The surface this binder covers is a patch of short strands and exposed loops, where oily side chains lie among charged ones. It belongs to a Sushi domain-containing protein from birds (Neognathae), and the binder, a 63-residue minibinder, meets it mainly with two helices. None of these binders has been made or assayed, so every structure and outcome here is a prediction.

The target: MPCGSVPKVANAQTEGRNREIYEPGETIRYRCDAGFLTVGSPEIICREGNWTAPPFCEGIDVSCGAAPEIPNAYITSTQQERYLPGARVQYECESNFQLMGGNYVTCMNGEWSQWTSPPVCLVACTASEEDMGRNNIELKWIIGRRKLYSRSGDFIEFRCKIGYLADPASSPFRAQCVEGTLEYPWCKPGSK

The starting binder: NEFLRDLESLVANARKEGMEASMRVGDDSVVVTLRSDDLDSLESLGNYARMLMDEEARERRRR

Predicted structure:
């Protein structure tokens, strides 16, 4: 099935003469105007009456500089001083931090951006067996003998260990992690 | 599998607290259903599930 005329691409010209009809299998190559870089495939192919996706032309001054520095994180992809439009930079958090939001940023129109929330490394809380044992408590929803890391803002619920009762003076048994700080409730020995 | 065992424990404890809770394990999926009028408890349980998933992901990266 033949294709119609080629799609228009901003800041680009087609190589050769434009026609109104193209046969299947024909290819057309775009050339971005001076000062622009090609993003995607510069060539399109007529397949069953439809063109493949055309390229995108972005100005050279819309490339991005060095990837943003994210506190308590390091870049896991190859580090560069400049990145072409569409490039992605991926991050991982240092020990004791947990990644919130996305794990990469993308160079778009000279700015680093992301479709979701930007990556952020926040100090996690650790619910440890030692701390829980000191207060005669345990995790309410799972049987835990190991560390459990909680993101900042998340709640952890506790219950008394067998043989103990909640102390009326205790802090709430539904505790919130606040940037690495967790206020544990406590229980006292029960009566018969 | 430790991850699945922890999820089963979470479901079992939710039932002990009076919630409607169930778990269904498929070939390549796990579905946990929790129903309660206590929104604070549901939020807490969701946080626990996320903590378990975070831990599992860390373990897989360590190989």
């Amino acid at each position: 099935m033949p294709c119609g005329s080629v799609p228009k691409v901003a800041n680009a010209q087609t190589e050769g003469r434009n026609r109104e009809i193209y046969e299947p299998g024909e290819t057309i190559r775009y050339r971005c105007d001076a000062g622009f870089l090609t993003v995607g495939s510069p060539e399109i192919i007529c397949r069953e009456g439809n063109w493949t996706a055309p390229p995108f032309c972005e100005g050279i001054d819309v490339s991005c500089g060095a990837a943003p520095e994210i506190p308590n994180a390091y870049i896991t992809s190859t580090q560069q001083e400049r990145y072409l439009p569409g490039a992605r930079v991926q991050y991982e958090c240092e020990s004791n931090f947990q990644l919130m939001g996305g794990n990469y940023v993308t160079c778009m129109n000279g700015e680093w951006s992301q479709w979701t929330s930007p990556p952020v490394c926040l100090v996690a809380c650790t619910a440890s067996e030692e701390d829980m044992g000191r207060n005669n408590i345990e995790l309410k929803w799972i049987i835990g003998r190991r560390k459990l890391y909680s993101r900042s803002g998340d709640f952890i619920e506790f219950r008394c260990k067998i043989g103990y009762l909640a102390d009326p003076a205790s802090s709430p048994f539904r505790a919130q992690c606040v940037e690495g700080t967790l206020e544990y409730p406590w229980c006292k020995p029960g009566s018969k | 599998n430790e991850f699945l065992r922890d999820l089963e424990s979470l479901v079992a404890n939710a039932r002990k607290e009076g919630m409607e809770a169930s778990m269904r394990v498929g070939d390549d999926s796990v579905v946990v259903t929790l129903r309660s009028d206590d929104l604070d408890s549901l939020e807490s349980l969701g946080n626990y599930a996320r903590m378990l998933m975070d831990e599992e992901a860390r373990e897989r990266r360590r190989r």

Every edit is to the binder, and residues numbered above 63 belong to the target. Each mutant is built on the running best and compared with it.

Does L45A, in helix 2, make this a weaker binder? Result: no, it is predicted to be stronger, and becomes the running best. Alanine still touches the target's W141, as leucine did, while L10 now reaches W141 and L52 reaches R145. The smaller side chain may let both helices settle around the tryptophan.

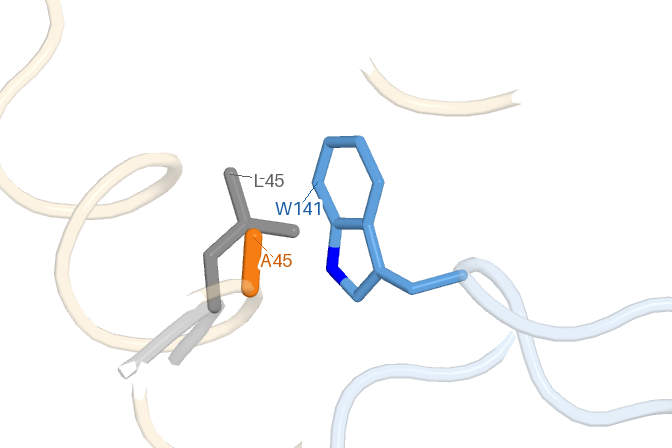
L45A beside W141, with the old side chain in gray, the new one in orange and the target's residues in blue. Dashes in these pictures mark polar contacts in a single prediction; the text counts only contacts that most of the models share.

What is the expected effect of N47S with M53F, both in helix 2? Result: the pair is expected to enhance binding, and both edits carry forward. S47 keeps asparagine's contact with D154, leans on F155 and restores a hydrogen bond to its backbone seen in the starting design. S44 swaps a hydrogen bond to R174 for one to W141. Position 53 has no steady target contact either way, but neither edit is tested alone, so the credit stays shared.

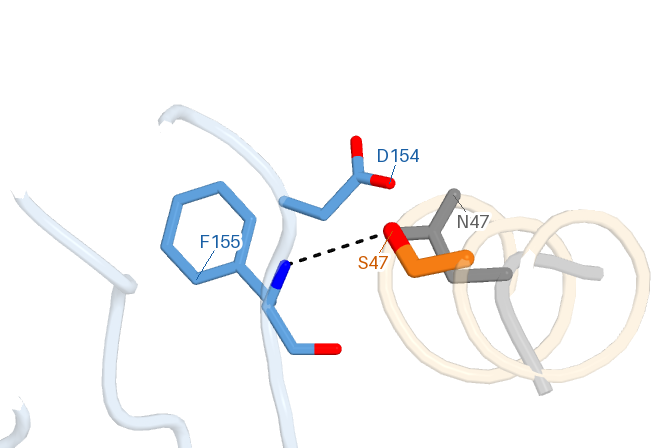
N47S with the target's D154 and F155.

How does L10S, in helix 1, change binding? Result: it sharply erodes predicted binding. Leucine rests against W141, and with serine the binder has no reliable placement. A small polar group is probably a poor replacement for oily contact with the ring, and the leucine may also support the binder's fold.

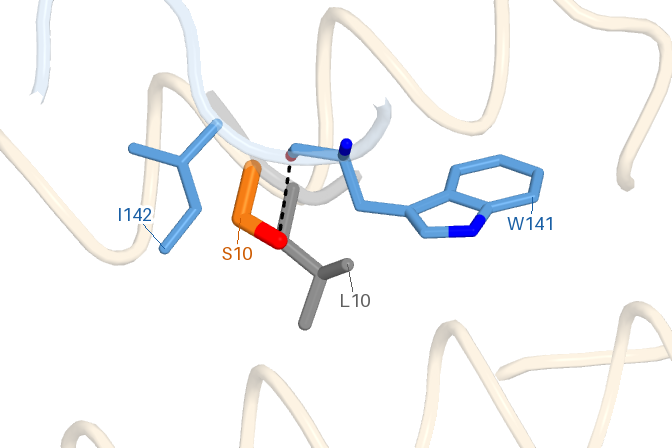
L10S near the target's W141 and I142.

Do D6I and N13E together, in helix 1, weaken the binder? Result: yes, the prediction is weaker binding. I6 touches I143 but gives up aspartate's contact with I142 and its salt bridge to R145. E13 stays against W141 without asparagine's hydrogen bond to the backbone, and S9 loses its backbone bond to I143. Those polar links plausibly hold the helix on this loop, though either edit could be responsible.

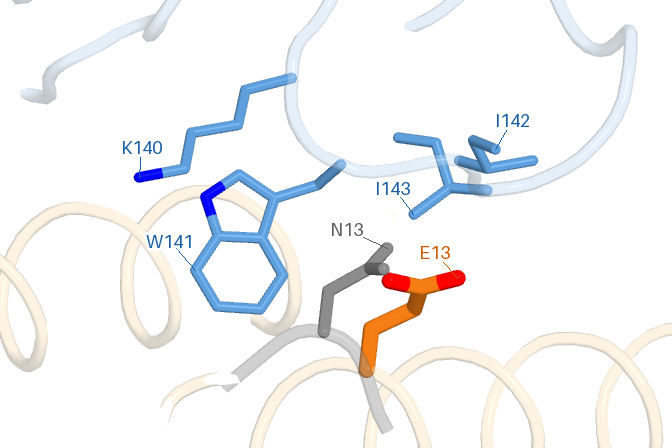
N13E beside the target's K140, W141, I142 and I143.

What should we expect from Y48H, in helix 2? Result: essentially no effect on predicted binding, so tyrosine stays. Histidine touches the same residues (L139, W141, I142, L148, I156 and E157) and keeps the hydrogen bond to the E157 backbone. S47 loses its hold on F155 while L52 gains R145. A smaller polar ring seems an adequate stand-in.

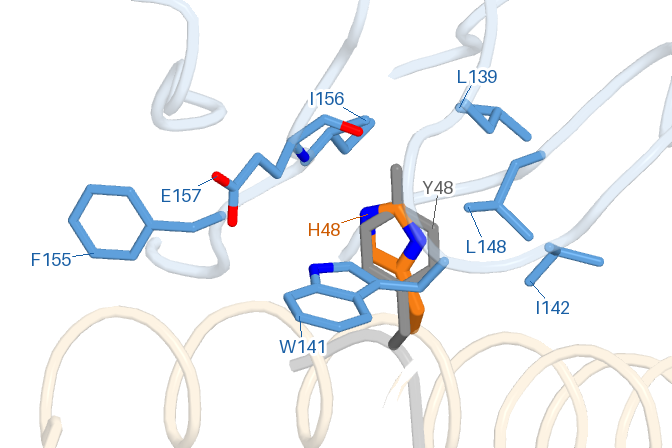
Y48H among the target's L139, W141, I142, L148, I156 and E157.

How does E2D, at the start of helix 1, change binding? Result: it leaves modelled binding about as is, and is not kept. Glutamate only grazes R145, and the shorter aspartate makes no lasting contact, so there seems little to lose.

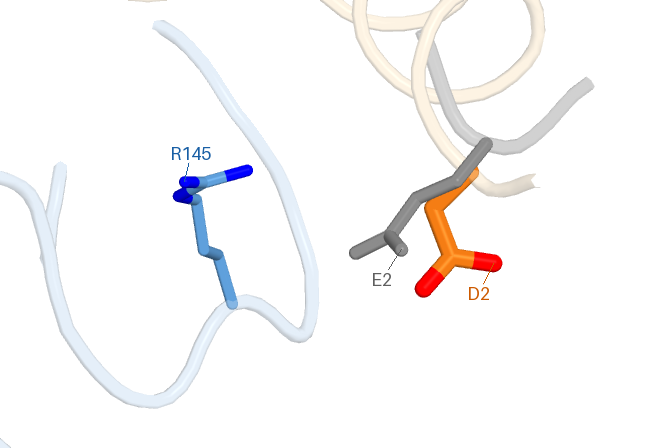
E2D and the target's R145.

Do S44M and Y48W, both in helix 2, make a weaker binder? Result: yes, a far weaker one in the prediction. Serine hydrogen-bonds to W141 and E157, and tyrosine lies in the oily patch next door. With both enlarged, no convincing complex emerges. Crowding is a likely cause, as is losing the serine hydroxyl, but the two edits cannot be separated.

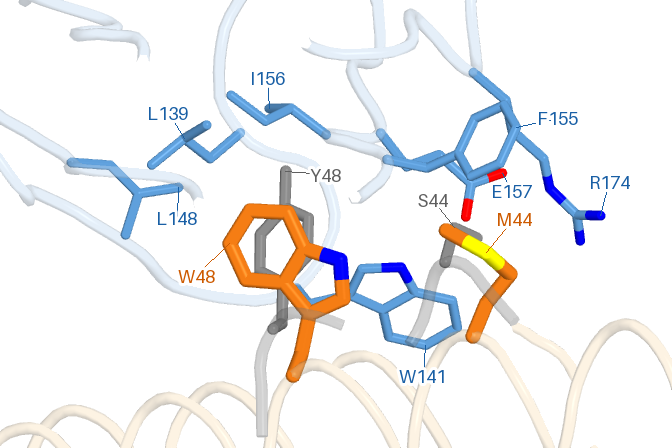
Y48W and S44M near the target's L139, W141, L148, E157 and R174.

What is the expected effect of M51A, in helix 2? Result: it is expected to enhance binding greatly, and joins the running best. Methionine spreads across L148, Y149, S150 and I156, whereas alanine touches only L148. Y48 gains a hydrogen bond to the K140 backbone, though E17 loses its salt bridge to that lysine. The long side chain may have been propping the helix away from a better fit.

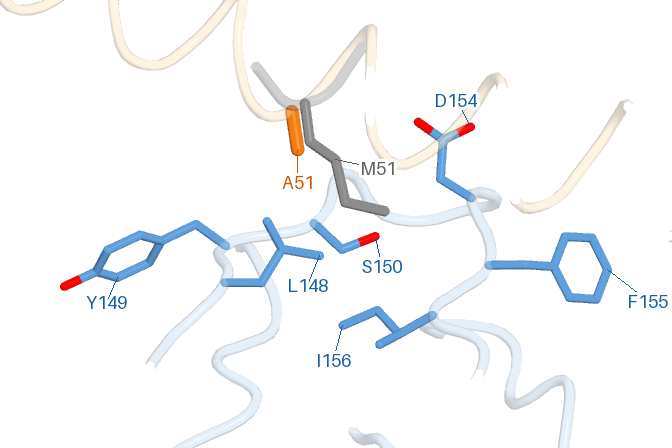
M51A against the target's L148, Y149, S150 and I156.

How does Y48A change binding? Result: predicted binding stays about level, and tyrosine remains. Alanine keeps only W141 and I142, giving up the rest of the oily patch and the backbone hydrogen bonds to K140 and E157. E17 regains its salt bridge to K140 and S44 reaches R174, which may compensate. A residue can touch a great deal and still be replaceable.

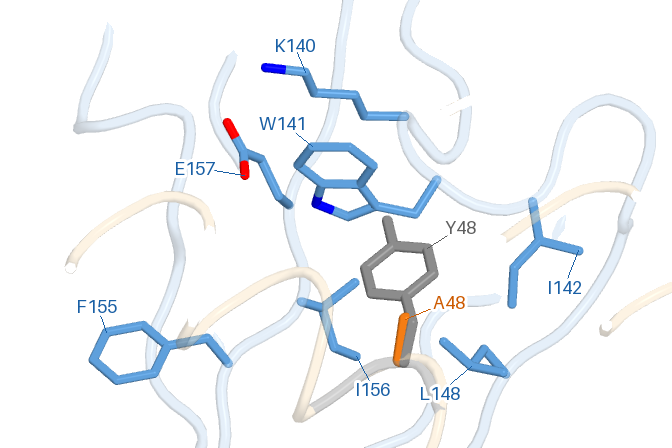
Y48A with the target's K140, W141, I142, L148, I156 and E157.

Does E55L, in helix 2, weaken the binder? Result: yes, it is predicted to be far weaker. Glutamate forms a salt bridge with R145, which leucine cannot do, and the mutant finds no dependable position on the target. That charge pair may anchor this end of the helix.

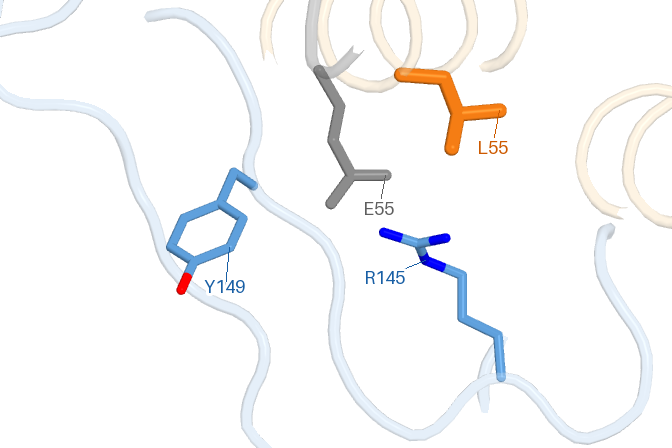
E55L, laid onto the earlier design's pose, with the target's R145 and Y149.

What should we expect from S47D? Result: it is expected to diminish binding. Aspartate keeps serine's hydrogen bond to the F155 backbone but brings a negative charge close to the target's D154. It also stops nestling against F155, and R50 loses its close packing with D154. Repulsion between the acids is the likely explanation.

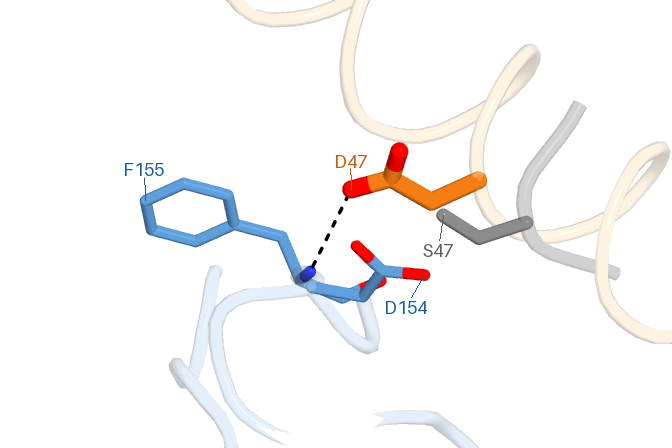
S47D next to the target's D154 and F155.

How do E17D in helix 1 and E43D in helix 2 change binding? Result: together they erode predicted binding. Each edit keeps the charge and shortens the side chain. D17 still touches W141 but no longer K140, while D43 retains both the F155 contact and the salt bridge to R174. Reduced reach may matter, but the pair doesn't show where.

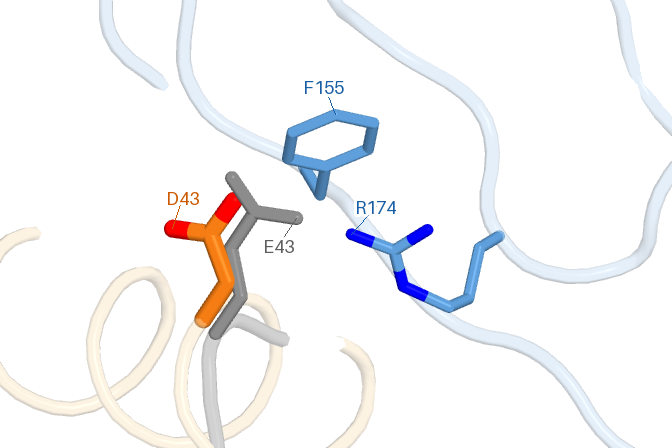
E43D with the target's F155 and R174.

Does R50W, in helix 2, make a weaker binder? Result: yes, weaker as modelled. Arginine forms a salt bridge with D154, despite lying near the like-charged R151. Tryptophan rests on R151 alone, and the binder's D54 loses its own salt bridge to R151. Removing the like charge apparently doesn't repay the broken pairs.

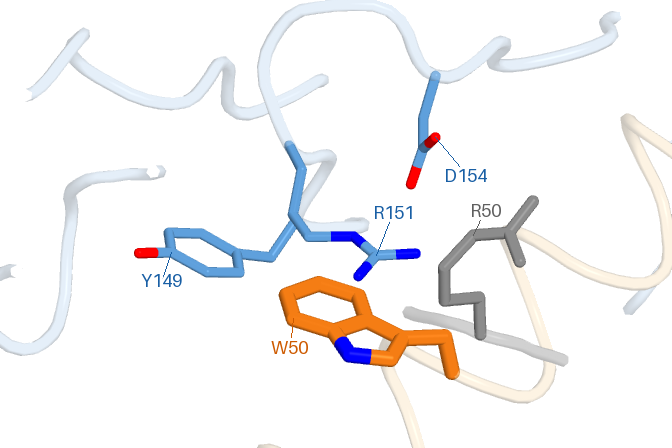
R50W near the target's Y149, R151 and D154.

What is the expected effect of S44T combined with Y48A? Result: little or none is expected, and neither edit is kept. Threonine preserves the hydrogen bonds to W141 and E157 and adds contact with F155 and R174, while D40 loses its hydrogen bond and salt bridge to R174. A48 again touches only W141 and I142. Since Y48A alone is also neutral, threonine appears tolerated, at least beside alanine.

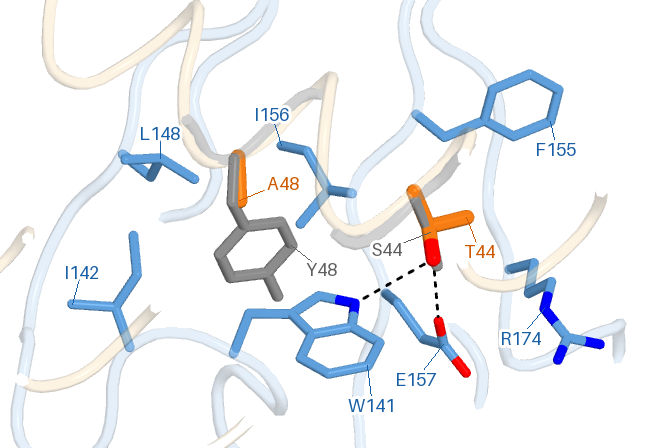
Y48A and S44T with the target's W141, I142, F155, E157 and R174.

How does E17W change binding? Result: it leaves computed binding roughly as is, so glutamate stays. Tryptophan lies against K140 and W141 just as glutamate does. This suggests that the position needs no negative charge and gains nothing from a large ring.

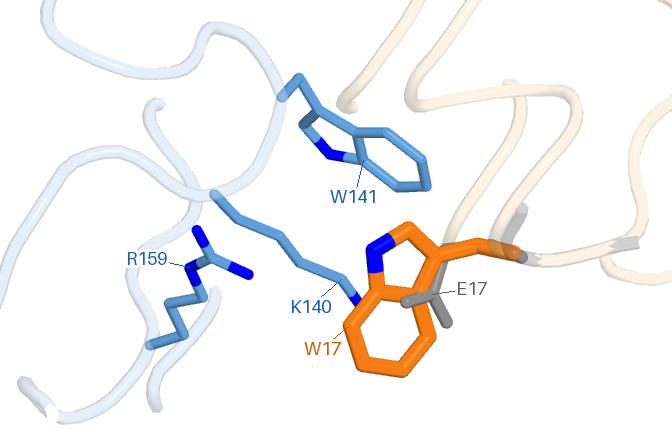
E17W beside the target's K140, W141 and R159.

Do N13F and Y48F together weaken the binder? Result: yes, they are predicted to, and the binder shifts on the target. F13 touches K140 and W141 but cannot hydrogen-bond to the W141 backbone. F48 contacts W141, I143 and L148, without tyrosine's backbone bonds. D6 switches its salt bridge from R145 to R146, and S9 lets go of the I143 backbone. Because even alanine is tolerated at 48, suspicion falls on N13F, though it is never tested alone.

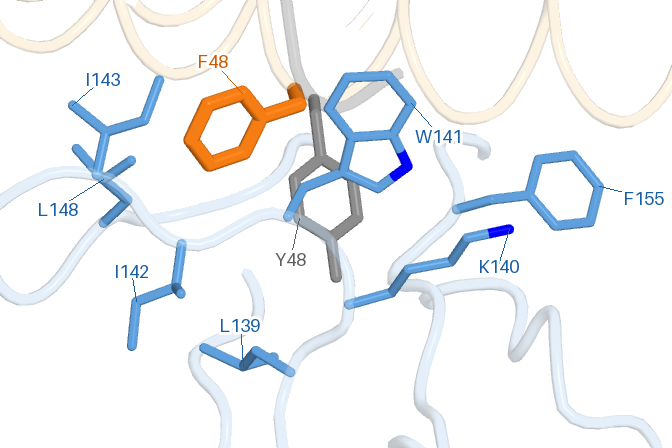
Y48F among the target's L139, K140, W141, I142, I143 and L148.

What should we expect from R50K? Result: it is expected to diminish binding. Lysine keeps the salt bridge to D154 and the contact with R151, but no longer fits snugly against D154. With tryptophan also worse, arginine's broad, flat, charged tip seems to offer something that neither charge nor bulk supplies alone.

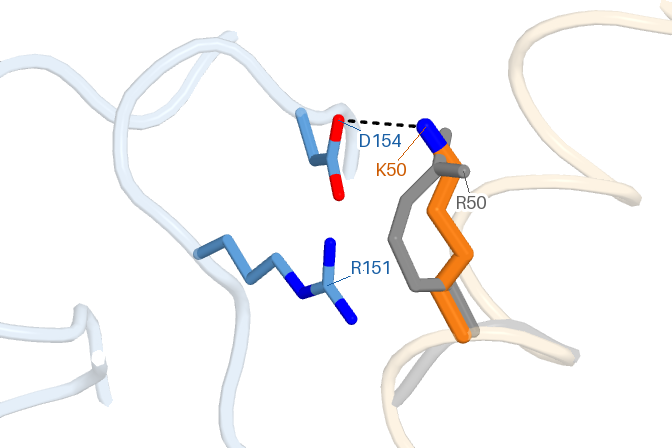
R50K with the target's R151 and D154.

The best design overall is the M51A mutant, which also carries L45A, N47S and M53F. It has a confidently modelled interface and is predicted to bind far better than the start.

Its sequence: NEFLRDLESLVANARKEGMEASMRVGDDSVVVTLRSDDLDSLESAGSYARALFDEEARERRRR

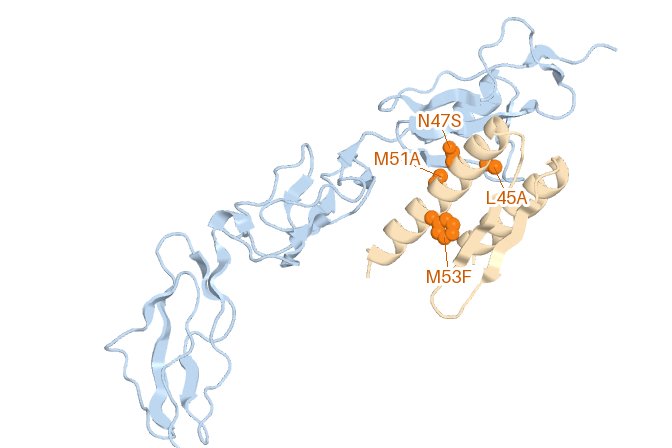
The final complex, with the target in pale blue, the binder in pale orange and the side chains that differ from the start as orange spheres.

So what does this target want? The predictions favor a close fit around its W141, with an oily leucine at binder position 10, alanine at 45 and a small hydroxyl side chain at 44. They also favor alanine over methionine at 51, facing L148. Serine suits 47, where it bonds to the F155 backbone, and asparagine at 13 is worth keeping for its bond to the W141 backbone, though the evidence for both comes partly or wholly from paired edits.

Among the charges, the predictions favor glutamate at 55 opposite R145 and arginine at 50 opposite D154. The final model also pairs D6 with R145, D54 with R151, and D40 and E43 with R174, none of them tested singly. Positions 2, 17 and 48 accept some substitutions without gain. Avoid an acid at 47, serine at 10, leucine at 55, enlarging 44 and 48 together, or shortening the acids at 17 and 43 together. On this surface, the predicted gains come with trimming helix 2 while keeping its charged partners in place.